The surface covered by the binder ran across strands, loops and helices of a bacterial N-acetyltransferase, mixing exposed backbone and nonpolar side chains with several arginines. Every structure and outcome described here was computed, and none was checked by experiment.

Target sequence: MTDDTLRITHNPAANRFQAELAGATAMLEYRIAGNTVTIFHTLVPPEHRGQGVAAELARTALDWARTQSLRVVPQCSYIAAFMRRNREYGDLLAD

Starting minibinder, 86 residues: MSKRELKEKLLEFQDLMYEIYNENASAETYRRLVEVQRELLEVPGKEDEEFKRIYEKFEEMHRKGEPVEELSDEFNRAMMKYLRRN

In silico complex, binder last:
Amino acid sequence: MTDDTLRITHNPAANRFQAELAGATAMLEYRIAGNTVTIFHTLVPPEHRGQGVAAELARTALDWARTQSLRVVPQCSYIAAFMRRNREYGDLLAD
Amino acid sequence: MSKRELKEKLLEFQDLMYEIYNENASAETYRRLVEVQRELLEVPGKEDEEFKRIYEKFEEMHRKGEPVEELSDEFNRAMMKYLRRN
Repeated sequence: MTDDTLRITHNPAANRFQAELAGATAMLEYRIAGNTVTIFHTLVPPEHRGQGVAAELARTALDWARTQSLRVVPQCSYIAAFMRRNREYGDLLAD
Repeated sequence: MSKRELKEKLLEFQDLMYEIYNENASAETYRRLVEVQRELLEVPGKEDEEFKRIYEKFEEMHRKGEPVEELSDEFNRAMMKYLRRN
């Protein structure tokens, strides 16, 4: 059975979350120092934009950061806007 | 441009990137991104080597018709750092 639902996988060895999309990869990259995770890169290939991929990458990474008791530095442009618009994640800000 | 105006324009830049990734961005969205990014890059000017490099790369890519939104994370990081210092 093939599942068409968007699948986000966590690759901790590469410090990234990723989605495989019909021959392309979307990703969110981070680095950890102490109790802080810095999310410094979010990429969605042009042909897959506007379909909720970046939002699902962000939700997955932020939910994970919460389970790890990490504070978040939103260094990439997308995640900075995402966290402003999704105030339920505001308590994670390292600031 | 005042520091307040600079911060507001950076927030606009970030919101444009949100539109690009999450919504059906239009040609106007991309044109506005270029306009905002250029305006912001001119503020730090030649005094910061990171901004000088980003500015040169941005102008080269734009002249060639290349997708300047690919510089967004490098640019956002540099602007946040600049605003903290100034």

The binder met this surface mainly through its first helix, which carried Q14, Y18 and Y21, and its fourth, which carried D73 and N76. Each round introduced mutations into the best design so far, called the parent.

Under the first round's I20→L and S72→E, predicted affinity went down. Leucine lay against target R49 as isoleucine had, and the longer glutamate reached the backbone of target S77 as well as its side chain. The cost may have arisen nearby, where binder Y30 lost its hydrogen bond to target R49, and binder D73 let go of target C76 and the T42 backbone.

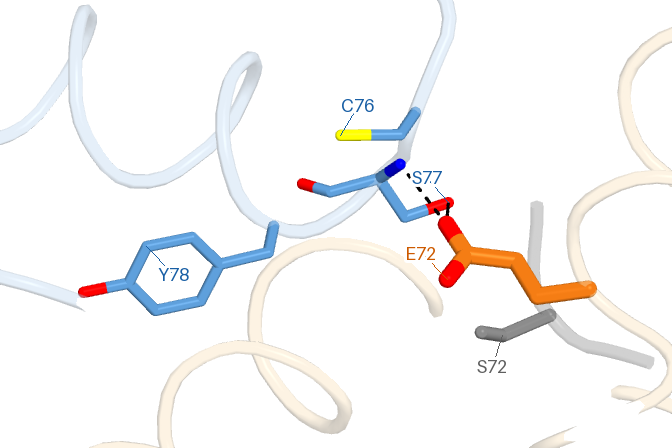
S72→E beside target C76, S77 and Y78, with the old side chain gray, the new one orange and target residues blue. These views use one predicted model apiece and draw its polar contacts as dashes; only those that persist from model to model count as bonds in the text.

Round two modeled M17→I with Y18→L, and the pair appeared to leave binding about the same. Isoleucine added target Y78 to the contact with S77, while leucine covered the same target patch as tyrosine: Y78, A81, F82 and R85. That patch apparently did not require an aromatic partner. The parent was kept.

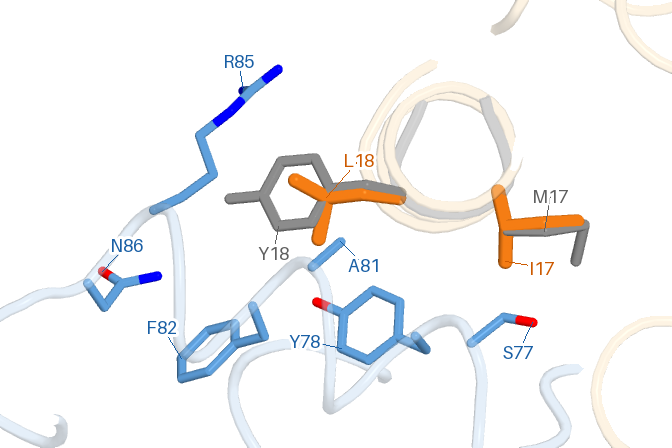
M17→I and Y18→L with target S77, Y78, A81, F82 and R85.

Q14→Y, Y18→H, S72→A and R77→L, placed in the parent in round three, shifted predicted binding sharply for the worse. Among the original residues, binder Q14 had hydrogen-bonded to target R84 and binder S72 to target S77. The variant could not be positioned reliably, so no single mutation could be blamed.

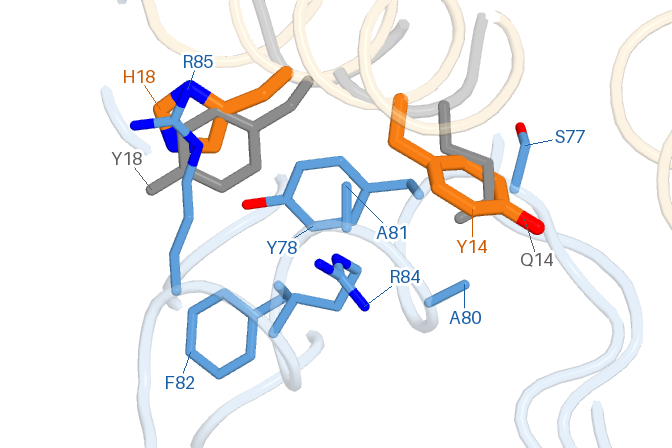
Q14→Y and Y18→H near target S77, Y78, A80, F82 and R84.

Round four set L10→F with Y18→L against the parent, and predicted binding was stronger. Position 10 had no lasting contact with the target before or after, and leucine again kept tyrosine's partners. The contacts did not explain the gain, although phenylalanine may have improved packing within the binder. Both mutations were carried forward.

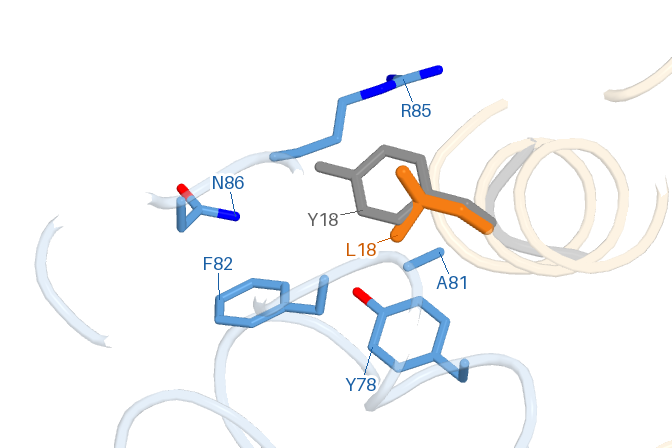
Y18→L against target Y78, A81, F82 and R85.

The round-five variant, with L18→Y, D73→F, N76→W and M80→L, was expected to bind far less tightly than the parent. Binder D73 had hydrogen-bonded to target H41 and S77 and to the backbone of T42 and S77. Phenylalanine, unable to replace those bonds, simply rested on target F40 and H41. This loss plausibly outweighed the tryptophan's wider packing, though the mutations were not tested separately.

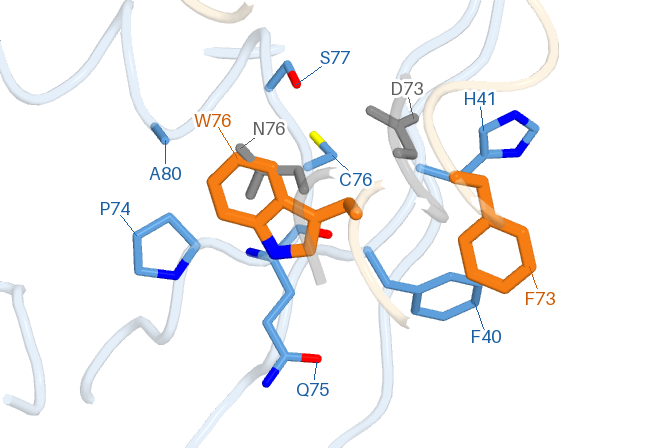
D73→F and N76→W among target F40, H41, Q75, C76 and S77.

In round six, the computed effect of D15→W with Y21→M was strongly unfavorable. Binder D15 had formed a salt bridge with target R84. Binder Y21 had nestled among target L43, V44, R49, A54 and Y78 while hydrogen-bonding to the T42 backbone. No dependable complex emerged, and losing either the charge or the phenol ring could have been responsible.

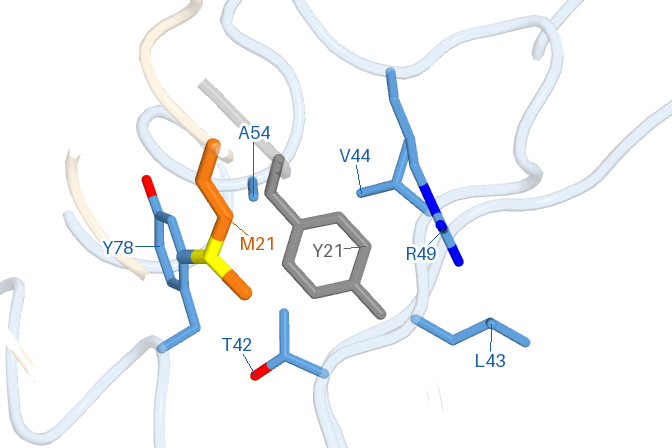
Y21→M amid target T42, L43, V44, R49, A54 and Y78.

Under L11→E, N22→D, E39→A and E70→Y in round seven, predicted affinity went up. Aspartate kept the hydrogen bond to target Y78 and added another to the backbone of target A55, near the start of a helix, where a negative charge is often welcome. The new tyrosine reached target L43, binder E11 added a backbone hydrogen bond to target R84, and position 39 stayed off the interface. The credit could not be divided, and all four mutations entered the parent.

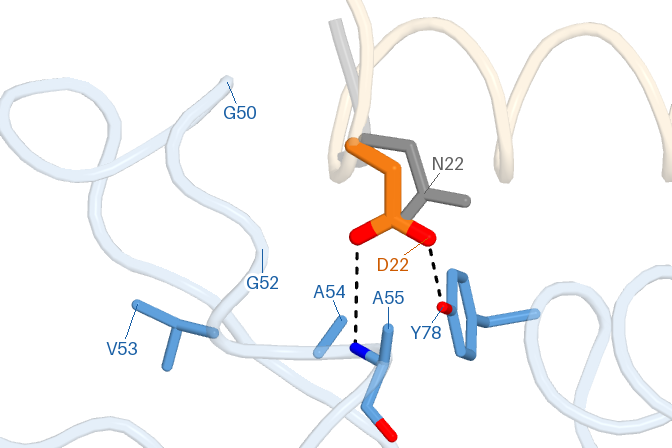
N22→D beside target A54, A55 and Y78.

Round eight modeled F13→E with N24→R, which appeared to impair binding. Position 13 exchanged packing against target S77 for a hydrogen bond, while binder D73 and N76 lost their hold on that serine. Position 24 made no stable contact in either form. The new bond may have been poor compensation for a large nonpolar ring.

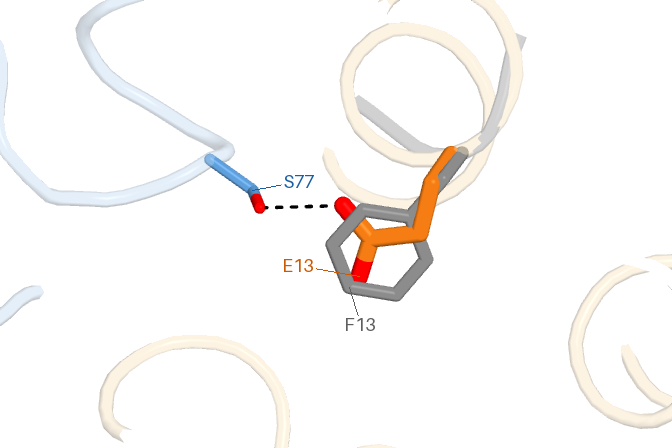
F13→E next to target S77.

Introduced in round nine, E11→Y, L18→Q, I20→V and R77→Q moved predicted binding far below the parent's. Positions 11, 20 and 77 kept their partners, but glutamine at 18 no longer touched target F82 or R85, and binder D22 lost its bond to target A55. A polar amide seemed ill suited to the largely nonpolar patch that leucine had covered.

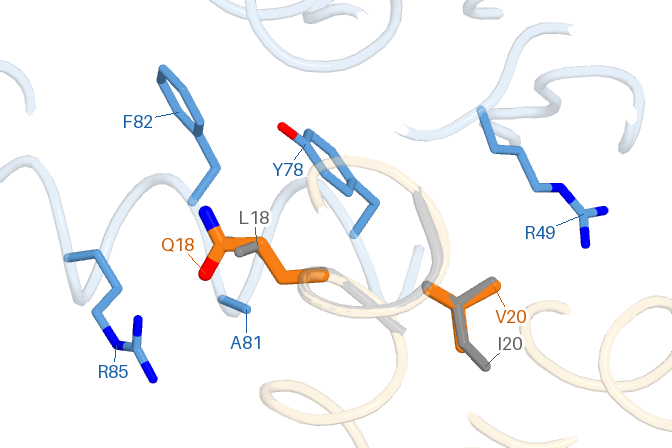
L18→Q and I20→V with target R49, Y78, A81, F82 and R85.

Round ten compared L18→N and Y30→Q with the parent, and modeled binding was much weaker. Asparagine found a hydrogen bond to the backbone of target Y78 but, like glutamine, gave up F82 and R85. The bond from binder D22 to target A55 vanished again. This repetition pointed to position 18, although Y30→Q also removed a hydrogen bond to target R49.

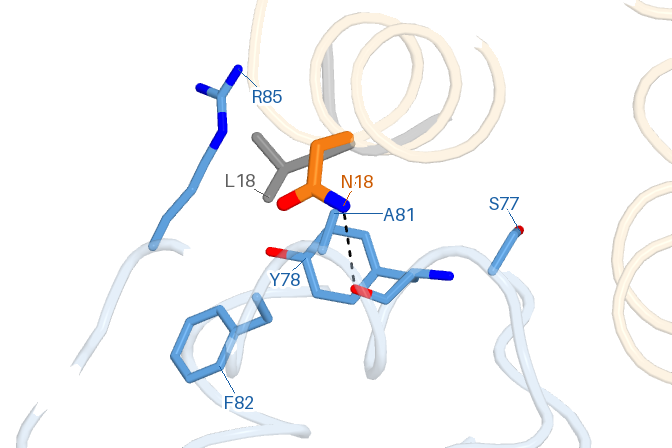
L18→N facing target Y78, A81, F82 and R85.

The variant of round eleven, E11→I with M80→F, was predicted to bind less tightly than the parent. Isoleucine preserved the contacts with target R84, including a backbone hydrogen bond that needed no polar side chain. Phenylalanine only grazed target P74, where flexible methionine had lain against P74 and Q75, suggesting that a rigid ring fitted poorly. Binder Q14 also slipped off target A80.

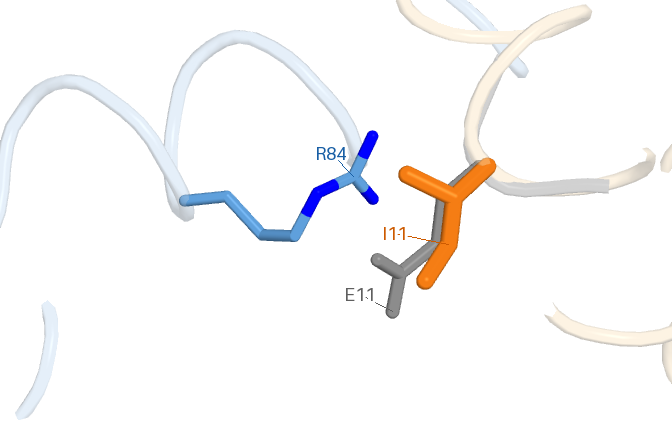
E11→I alongside target R84.

For round twelve's F13→Y, Y21→F, E23→Q and Y70→Q, the computed effect on binding was unfavorable. Without its hydroxyl, residue 21 lost the bond to the target's T42 backbone, along with packing against L43 and A54. Neutral glutamine at 23 gave up a salt bridge to target R85, and glutamine at 70 left target L43. Any of these losses could have mattered; residue 13 still touched target S77.

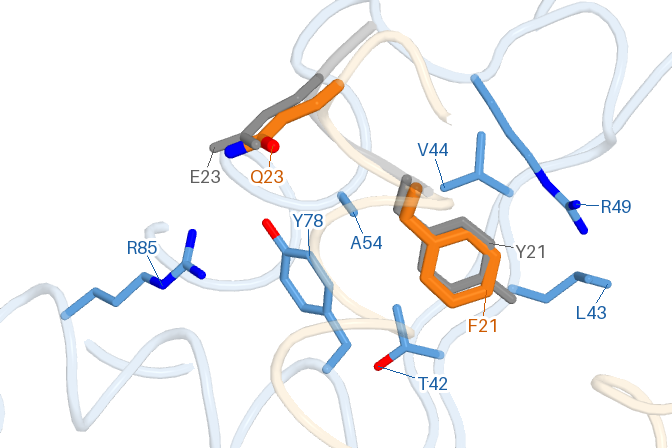
Y21→F and E23→Q with target T42, L43, V44, R49, Y78 and R85.

Under E11→I, Q14→A, L18→F and N76→S in round thirteen, expected affinity fell. Phenylalanine retained leucine's partners, so the visible losses lay elsewhere. Alanine was too short to reach target A80 or R84, isoleucine now only brushed R84, and serine traded a hydrogen bond to the target's Q75 backbone for one to S77.

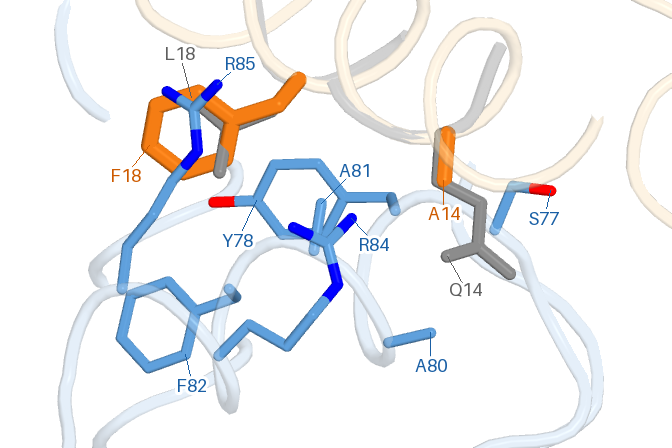
Q14→A and L18→F opposite target S77, Y78, A80, F82 and R84.

Round fourteen modeled F13→E together with Q14→A, and binding appeared severely impaired. Glutamate again hydrogen-bonded to target S77 as binder D73 lost its bond to that side chain, and alanine again relinquished target A80 and R84. Each mutation had featured in a milder setback, so their costs may have added together.

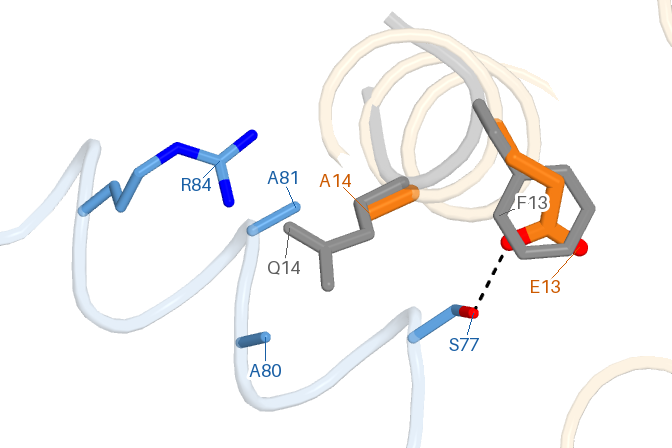
F13→E and Q14→A near target S77, A80, A81 and R84.

K7→E and F13→E, placed in the parent in round fifteen, shifted predicted binding unfavorably. Position 7 had no persistent target partner with either charge. Glutamate at 13 once more bonded to target S77 while binder D73 released it. The carboxylates may have competed for the serine, or the lost phenylalanine may have supported the binder's fold.

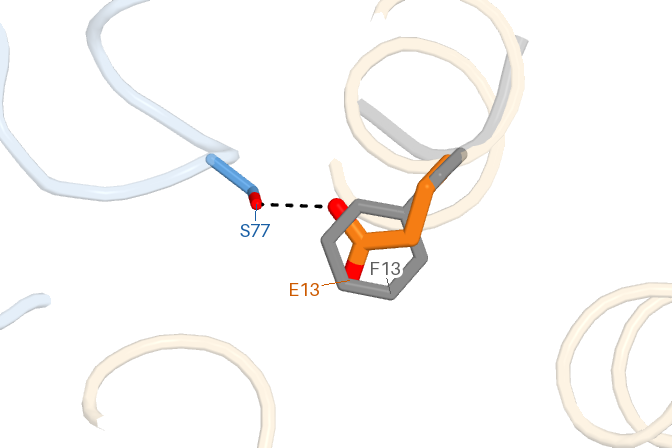
F13→E and the target's S77.

Round sixteen weighed L6→M with Q14→A against the parent, and predicted binding was weaker. Position 6 remained outside the interface, making the loss of glutamine's contacts with target A80 and R84 the likelier cause. Binder D73 also lost its grip on target C76 and the backbone of T42 and S77.

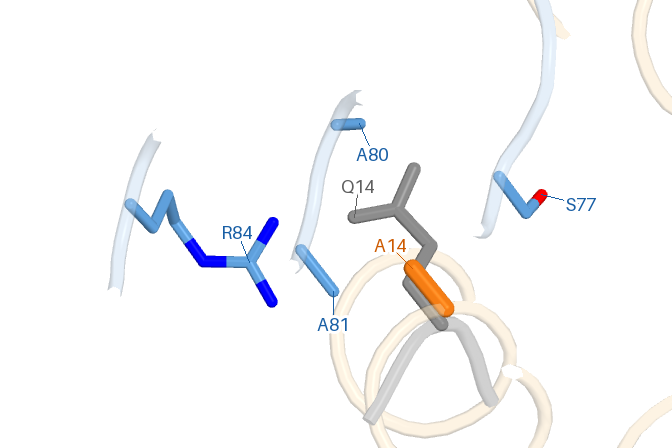
Q14→A beside target S77, A80, A81 and R84.

The round-seventeen variant, F75→L with N76→A, was expected to bind about as tightly as the parent, which was retained. Position 75 made no regular target contact, and alanine kept only target C76, giving up Q75 and S77. Binder Y70 left target L43, and binder D73 lost its bonds to target S77. Those contacts seemed dispensable here, so their loss alone probably did not explain the earlier setbacks.

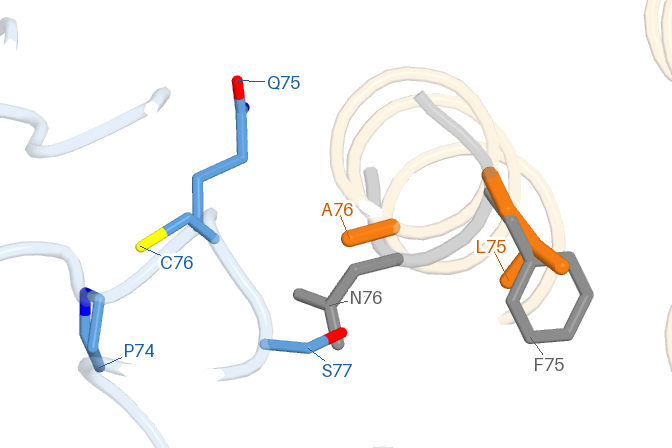
F75→L and N76→A with target P74, Q75, C76 and S77.

In round eighteen, D22→L with E23→L had an unfavorable computed effect on binding. Leucine at 22 touched target A55 but could not reproduce aspartate's hydrogen bonds to that backbone and to target Y78. Leucine at 23 forfeited the salt bridge with target R85 and scarcely met G50. This edge of the site seemed to prefer carboxylates to hydrocarbon.

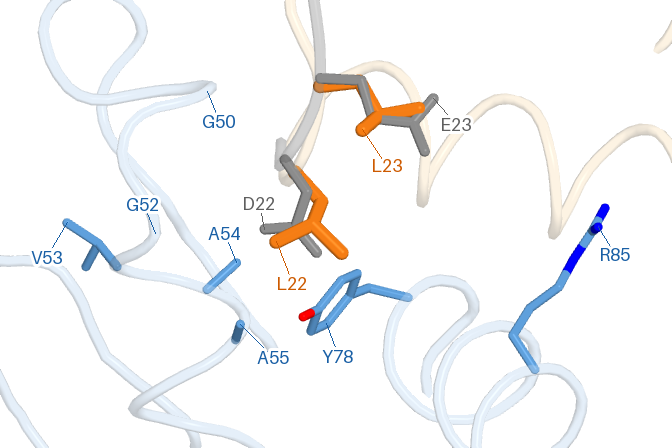
D22→L and E23→L near target G50, A55, Y78 and R85.

The best design overall was the one from round seven, carrying L10→F, L11→E, Y18→L, N22→D, E39→A and E70→Y. Its predicted binding was far better than that of the starting design, and its interface was modeled with confidence.

Final sequence: MSKRELKEKFEEFQDLMLEIYDENASAETYRRLVEVQRALLEVPGKEDEEFKRIYEKFEEMHRKGEPVEYLSDEFNRAMMKYLRRN

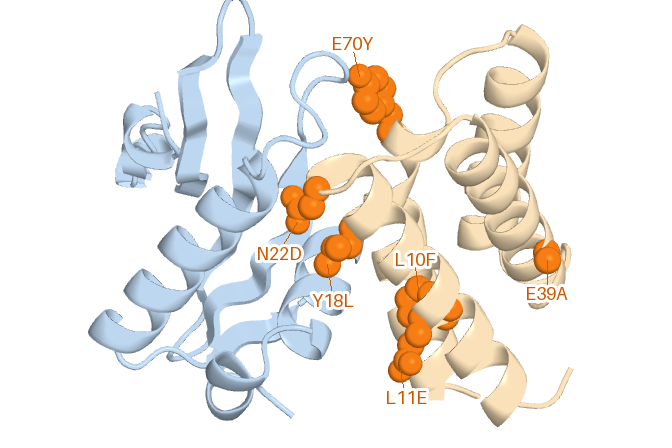
The whole final complex, with the target pale blue, the binder pale orange and side chains that differ from the start as orange spheres.

On the binder's first helix, the predictions favored leucine at 18 against the target's Y78, A81, F82 and R85, and tyrosine at 21, combining broad packing with a hydrogen bond to the target's T42 backbone. Phenylalanine at 13 and glutamine at 14 covered target S77, with the glutamine reaching on to R84. Acidic residues suited position 22, facing the target's A55 backbone and Y78, and positions 15 and 23, facing target R84 and R85. On the fourth helix, the favored design placed aspartate at 73 by target H41 and T42, and flexible methionine at 80 by target P74 and Q75, whereas position 76 could tolerate alanine.

The predictions disfavored variants with polar amides at 18, glutamate at 13 or alanine at 14, and those with nonpolar replacements for the hydrogen-bonding side chains at 21, 22 and 73. Because mutations always came in groups, these preferences remained inferences, firmest where the same loss recurred in different company.